Designing a nanobody against truncated hemoglobin GlbN

The target is the group 1 truncated hemoglobin GlbN from Roseovarius aestuarii.

Target sequence: MMYRKSSFLSSAFAGLSLFMFTLTTPLPAVAQDRSLYERLGGYDAISAVVDDFAGKLFEDEVVGKRFFGMGDDTRASFRQKNKNLVCIATGGPCKVISRPADVVHGGLGITASEFDIVAGHLSDTLNSFNVPEQEQEELMAIIASLRPDIVEVEDE

Starting nanobody, numbered sequentially along the chain: EVQLVESGGGLVQPGGSLRLSCAASGRTDGSRGMGWFRQAPGKGRELVASISRSNGRTYYPDSVEGRFTISRDNAKRMVYLQMNSLRAEDTAVYYCAAWERLGPSYYSFYWGQGTQVTVSS

Predicted structure:
């Protein structure tokens, strides 16, 4: 009677990276981890995503009311602040240009339902830009980290 | 309506290990991913590990990579965080979180209550 365990074939490349400083043929292919910023396509890609996302928020029947009365300059500022936020949060070279999320949102009474709608619009934008699933999940995890600072009313 | 309950926190010496557990209950069929976050006193909440539902891919920030490992047991509806080579700066409340898409333009996030990890001599 033979008992066999399934063994997990793991290719463990020794983590020794000996990179000579000069152009040489690479020894074992070591995948270079790129930042989420780079994997999303850098600033121009992030800018396009944020512009599309913001447009959806401005037109949404529920959350769009939060933007009622904002002129073009204020809406442009909103887009720019979000571009910088995403750039920084994904490991890009941008600078902080806004106050912390809990300060910006404090006193507005943002509900859990409103936050979920905003996150849904971001997810829809990422889908329409064909962002791969892994990059979408990493960005949505970042958004999840902001929820405690933004939501003031649990309305479920 | 996902409920998440963390356990396994405690006091540990530098260089030690802990394993955190997160029990998930309720509807989880829509989850896109789960993860662990931590919040030290006076700091913002940061992601320390995530795992994708669909393909099991993991992500770690540089501060914990090589020391922390997230894993999932779907049959038990559990997510784990193995923390090795712990340092004083790992002291924080650790939160389990899940996120899922519930419909067009609607995305939901769920959090546990947190479990304290203290790394101290």

Every structure and every verdict on binding here comes from computation rather than measurement.

Now, when it comes to our first candidate, Tyr107 to Arg in the binder's CDR3, predicted binding gets worse. An aromatic ring gives way to a positive charge, but neither version has a reliable placement on the target, so contacts cannot tell us why. The starting design remains the parent, the sequence we build on.

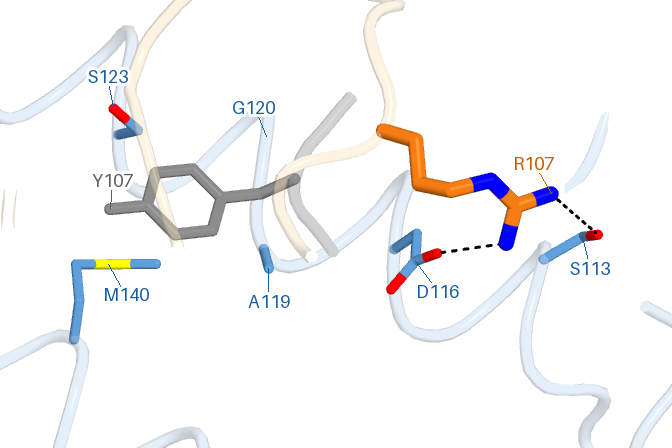
Tyr107 to Arg near target Asp116, Ala119 and Met140, with the old side chain gray, the new one orange and target residues blue. The close-ups each come from a single predicted structure, whose polar contacts are dashed; the text goes by what most predictions agree on, which may be fewer bonds.

With Tyr107 to Phe, predicted binding holds about steady. The ring stays and only the hydroxyl goes, though the model still cannot place the nanobody with confidence. We keep the parent.

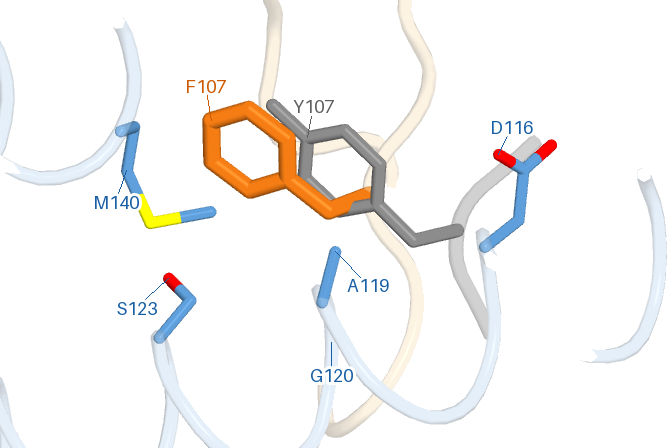
Tyr107 to Phe, with target Ala119, Ser123 and Met140.

Once Ser52 to Leu and Asn55 to Asp are in CDR2, predicted affinity is far higher. A defined complex appears, with Leu52 resting against the target's helical Glu133, Gln134 and Glu137. These polar side chains have carbon stems that a leucine can plausibly cover. Asp55 sits near the like charge of target Glu133, which looks unhelpful, but this candidate cannot separate the two edits. Both go into the new parent.

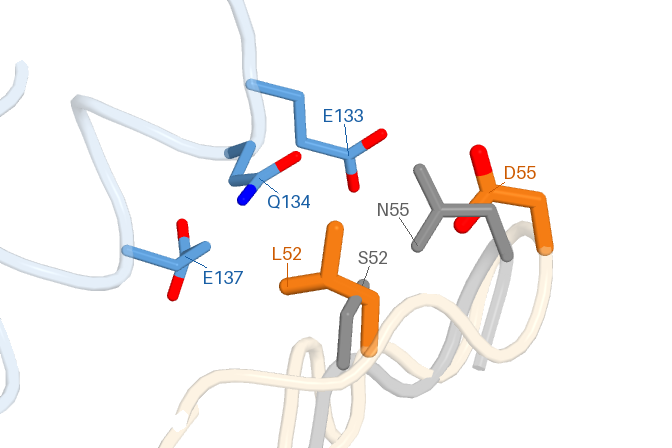
Ser52 to Leu and Asn55 to Asp, with target Glu133, Gln134 and Glu137.

Owing to Ser105 to Glu in CDR3, the modelled complex weakens sharply. The serine lies against target His121 and hydrogen-bonds to target Asp124, with the backbone also taking part. With glutamate, no dependable pose remains, probably because a longer, negative side chain fits poorly beside that aspartate.

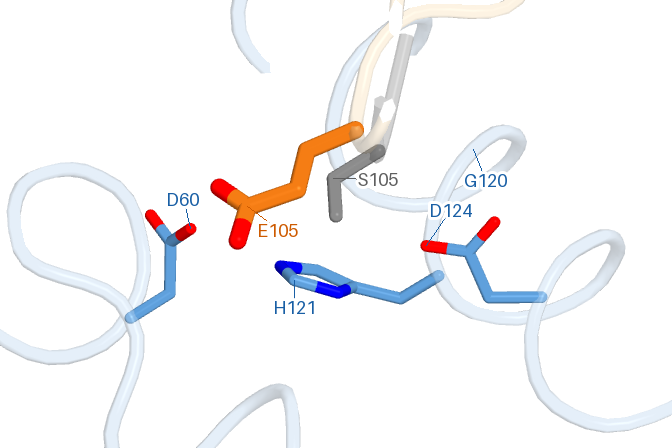
Ser105 to Glu, with target Gly120, His121 and Asp124.

Ser105 to Asn together with Phe109 to Leu is a large predicted loss for binding. In the parent, Ser105 holds target Asp124, while Phe109 covers target Phe115, Ala119 and Ala144. The candidate has no clear placement. Enlarging the serine or removing the ring could each be responsible.

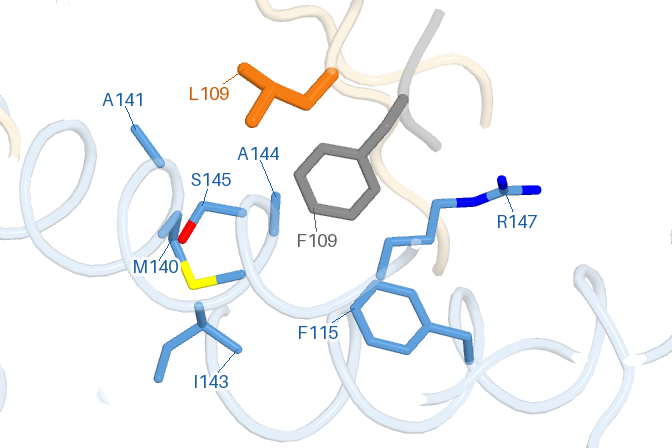
Phe109 to Leu, with target Phe115, Met140 and Ala144.

Modelling suggests that, upon changing Arg53 to Trp in CDR2, the binder gains affinity. Neither side chain touches the target consistently, so the contacts leave this gain unexplained. An effect on the loop's shape is one possibility. Trp53 joins the parent.

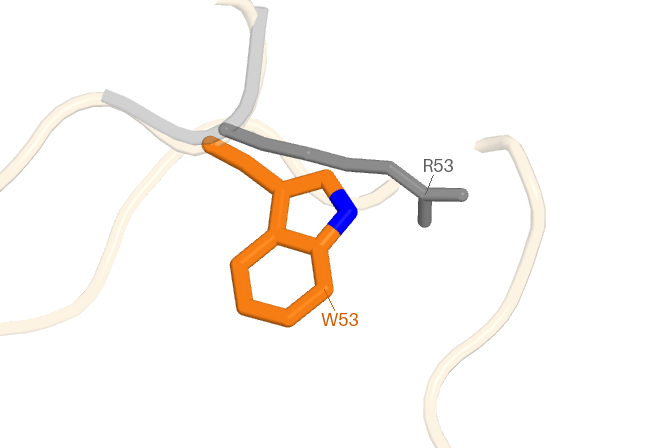
Arg53 to Trp, with no target residue near enough to draw.

When it comes to Tyr59 to Asn, also in CDR2, predicted binding gets better. Both residues lean on target Glu138, and the differences turn up elsewhere. The binder's Phe109 now reaches target Met140 and Ile143, while its framework Phe37 leaves target Ala144. Perhaps the smaller residue lets CDR3 settle further into that hydrophobic patch. We carry Asn59 forward.

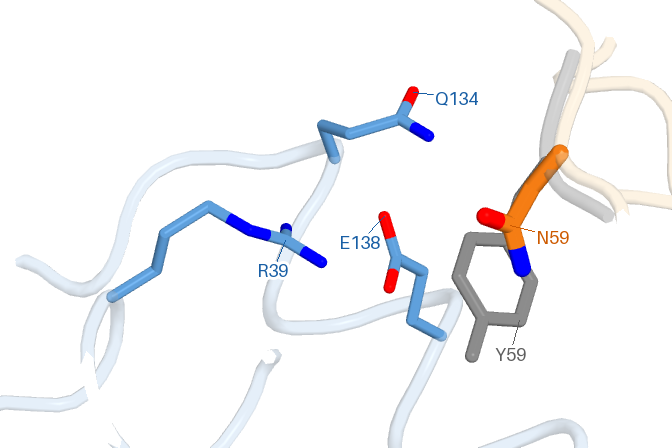
Tyr59 to Asn, with target Arg39, Gln134 and Glu138.

With Trp99 to Tyr in CDR3, predicted binding weakens greatly. Tryptophan hydrogen-bonds to target Glu137 and sits against target Ala141, whereas tyrosine only grazes them. A new hydrogen bond from binder Tyr106 to target Asp116 does not make up the difference. The indole's breadth and the position of its NH seem to matter here.

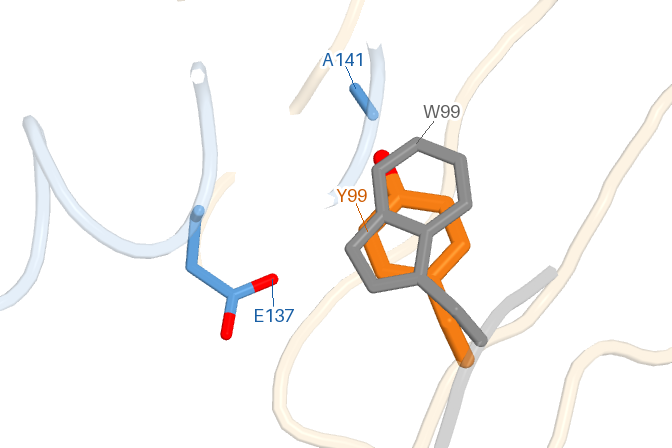
Trp99 to Tyr, with target Glu137 and Ala141.

Once Ser108 to Asn is in CDR3, expected affinity is far lower. The serine hydrogen-bonds to target Asp116, and the candidate no longer docks convincingly. Asparagine can donate hydrogen bonds too, so the likely trouble is its size or geometry.

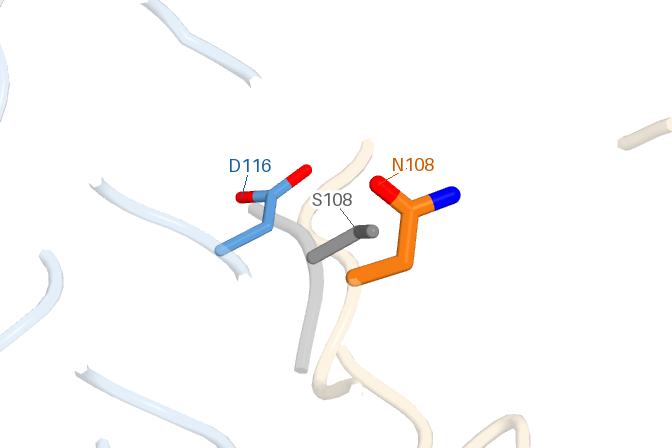
Ser108 to Asn, with target Asp116.

Owing to Arg32 to Tyr in CDR1, the predicted complex weakens. Arginine lies against target Glu137, which tyrosine hardly reaches, and target Met140 trades contact with binder Phe109 for binder Trp99. A flexible, positive side chain probably suits this acidic spot better than a rigid ring.

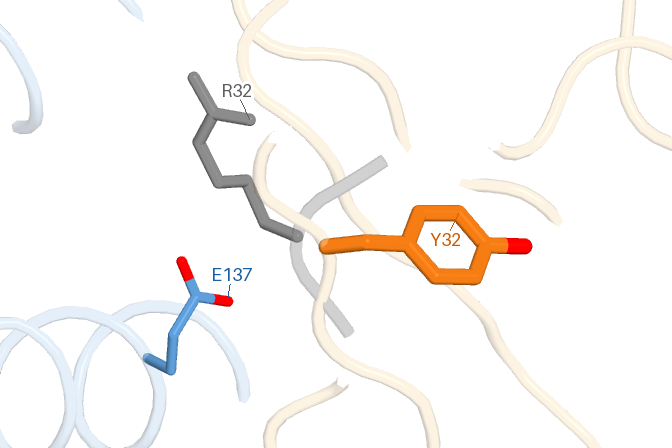
Arg32 to Tyr, with target Glu137.

Arg57 to Tyr in CDR2 is a large loss for computed binding. Yet tyrosine keeps arginine's contact with target Gln134 and adds packing and a hydrogen bond to target Glu138. The binder's Phe37, Asp55 and Ser105 gain contacts too, while its Phe109 loses target Met140. That loss or the missing positive charge may matter, but the contacts do not readily explain so large a drop.

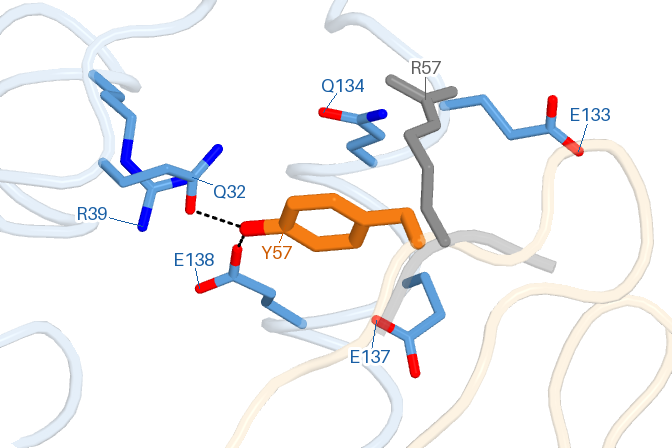
Arg57 to Tyr, with target Gln134 and Glu138.

Modelling suggests that, upon changing Tyr106 to Leu and Ser108 to His, the binder loses much of its affinity. The parent's Tyr106 rests on target Asp116 and Ile117, and its Ser108 bonds to the same aspartate. With both replaced, the pose becomes uncertain. Histidine may be too bulky, as asparagine seems to be, but we cannot divide the blame.

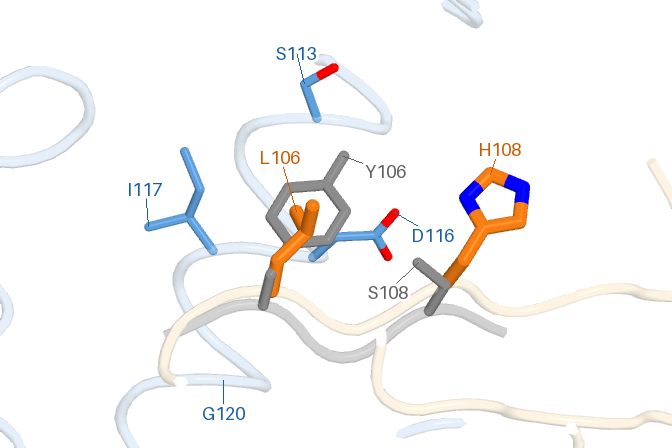
Tyr106 to Leu and Ser108 to His, with target Asp116 and Ile117.

Now, when it comes to Phe109 to Ile, predicted binding gets far worse. The parent's ring nestles among target Phe115, Ala119, Met140, Ile143, Ala144 and Arg147, and the candidate finds no reliable fit. Isoleucine is hydrophobic too, so this patch apparently needs the reach and flat face of the ring.

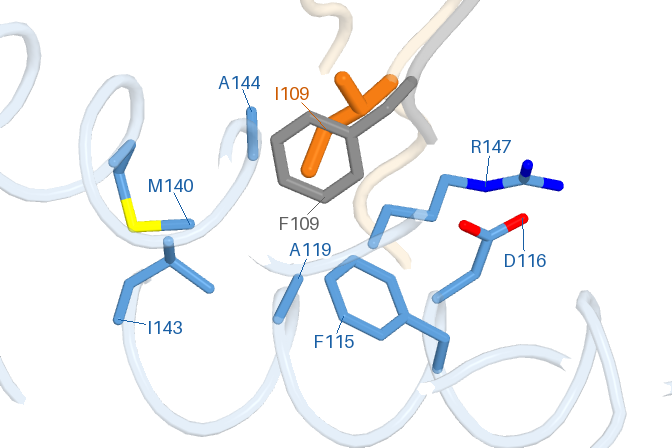
Phe109 to Ile, with target Phe115, Met140, Ile143 and Arg147.

With Arg57 to Ile and Tyr106 to Glu, modelled binding weakens severely. Ile57 still meets target Gln134, but Glu106 gives up the tyrosine's hold on target Asp116 and Ile117 and merely brushes Gly120. The pose shifts, binder Tyr107 loses its backbone bond to target Asp116, and binder Phe109 leaves target Ile143. Both edits make the binder more negative, which plausibly hurts against this acidic surface.

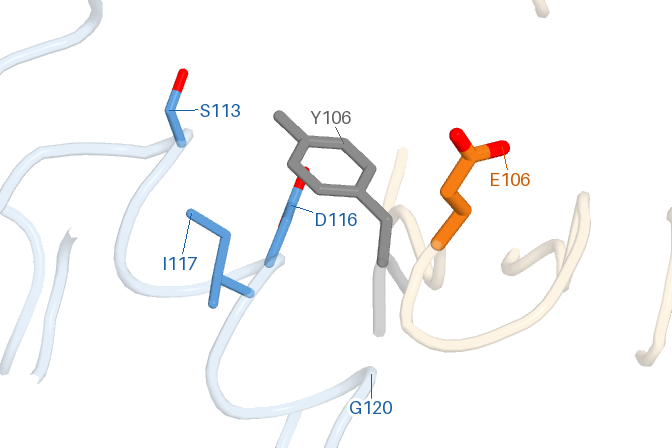
Tyr106 to Glu, with target Asp116, Ile117 and Gly120.

Once Leu52 goes back to Ser, predicted affinity is far lower. Serine hydrogen-bonds to target Glu137 in place of leucine's packing on Glu133 and Glu137. Meanwhile, the binder's Arg32 and Tyr107 lose their contacts with that same Glu137, and its Phe37 leaves target Ala141. This reversal isolates Leu52 from the earlier pair and suggests that its bulk helps seat the wider interface.

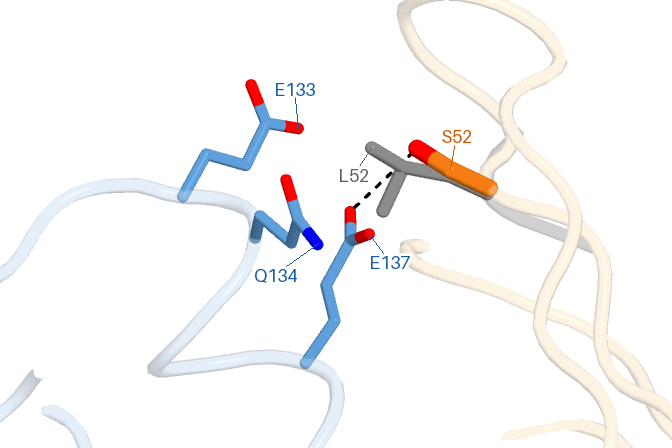
Leu52 to Ser, with target Glu133, Gln134 and Glu137.

Owing to Arg101 to Trp and Tyr107 to His, both in CDR3, the computed complex weakens greatly. Arg101 makes a salt bridge with target Asp124 and a hydrogen bond to Ser123. Tyr107 pairs backbones with target Asp116, lies across Ala119, Ser123 and Met140, and hydrogen-bonds to Glu137. The candidate cannot be placed confidently, and either edit could account for that.

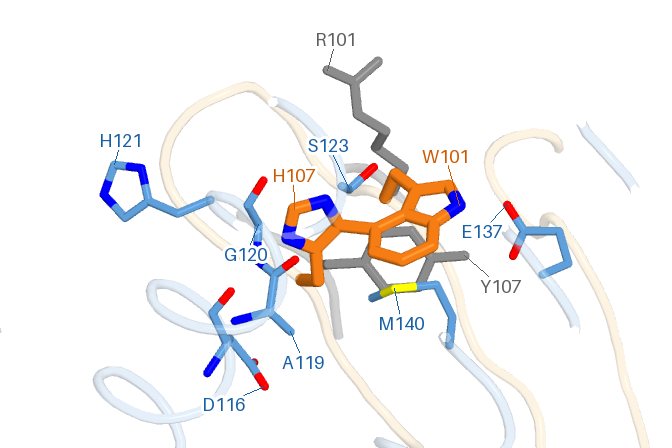
Arg101 to Trp and Tyr107 to His laid onto the parent's pose, with target Asp116, Ser123, Glu137 and Met140.

Tyr107 to Asp is a large predicted loss for binding. Aspartate keeps none of the tyrosine's contacts, the nanobody shifts, and its Arg32, Leu47 and Leu52 lose packing as well. A short acid probably cannot cover target Met140 and is unwelcome near target Asp116 and Glu137.

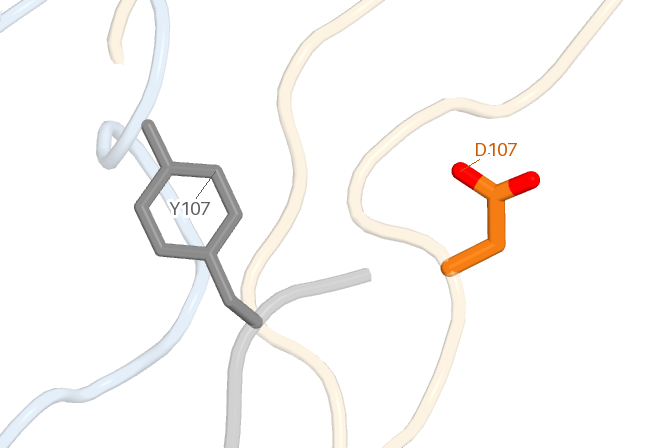
Tyr107 to Asp, with the parent laid onto the new pose and no target residue near enough to draw.

Modelling suggests that, upon changing Tyr106 to Phe and Tyr107 to Leu, the binder loses a great deal of affinity. Position 106 keeps its ring but drops a hydroxyl, while position 107 gives up the side chain that reaches target Met140 and Glu137. No trustworthy pose remains. The second edit is chemically the larger, but neither is tested alone.

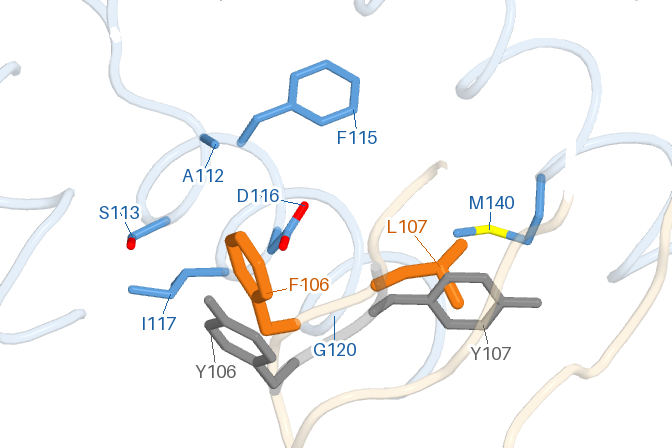
Tyr106 to Phe and Tyr107 to Leu laid onto the parent's pose, with target Asp116, Ile117 and Met140.

The best design, then, carries Ser52 to Leu, Arg53 to Trp, Asn55 to Asp and Tyr59 to Asn, all in CDR2. It is predicted to bind far better than the start, with a confidently modelled interface.

Its sequence: EVQLVESGGGLVQPGGSLRLSCAASGRTDGSRGMGWFRQAPGKGRELVASILWSDGRTNYPDSVEGRFTISRDNAKRMVYLQMNSLRAEDTAVYYCAAWERLGPSYYSFYWGQGTQVTVSS

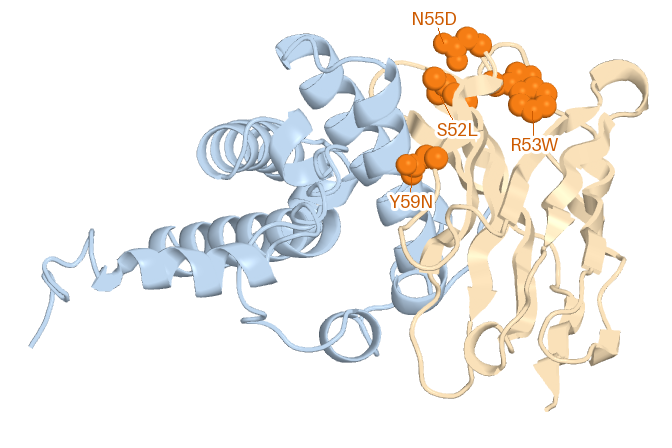
The whole final complex, with the target pale blue, the binder pale orange and side chains that differ from the start as orange spheres.

So what does this target want? The predictions favor a binder that covers a hydrophobic patch on its helices and offers partners to the surrounding acids. CDR3 carries most of that interface. It needs aromatic Trp99, Tyr107 and Phe109 around target Ala119, Met140 and Ala141, and small serines at 105 and 108 for target Asp124 and Asp116. The binder's Arg101 salt bridge and Tyr106 packing look worth keeping, though both are edited only in pairs. Its framework Phe37, Arg45, Leu47 and Trp111 add packing that remains untested.

Along the target's stretch from Glu133 to Glu138, the predictions favor hydrophobic Leu52, arginines at 32 and 57, and compact Asn59 on the binder, with Trp53 helping for reasons the contacts do not reveal. They argue against adding acids to CDR3 at 105 to 107, enlarging those two serines, shrinking the central aromatic side chains, or assuming that an extra hydrogen bond makes a better design.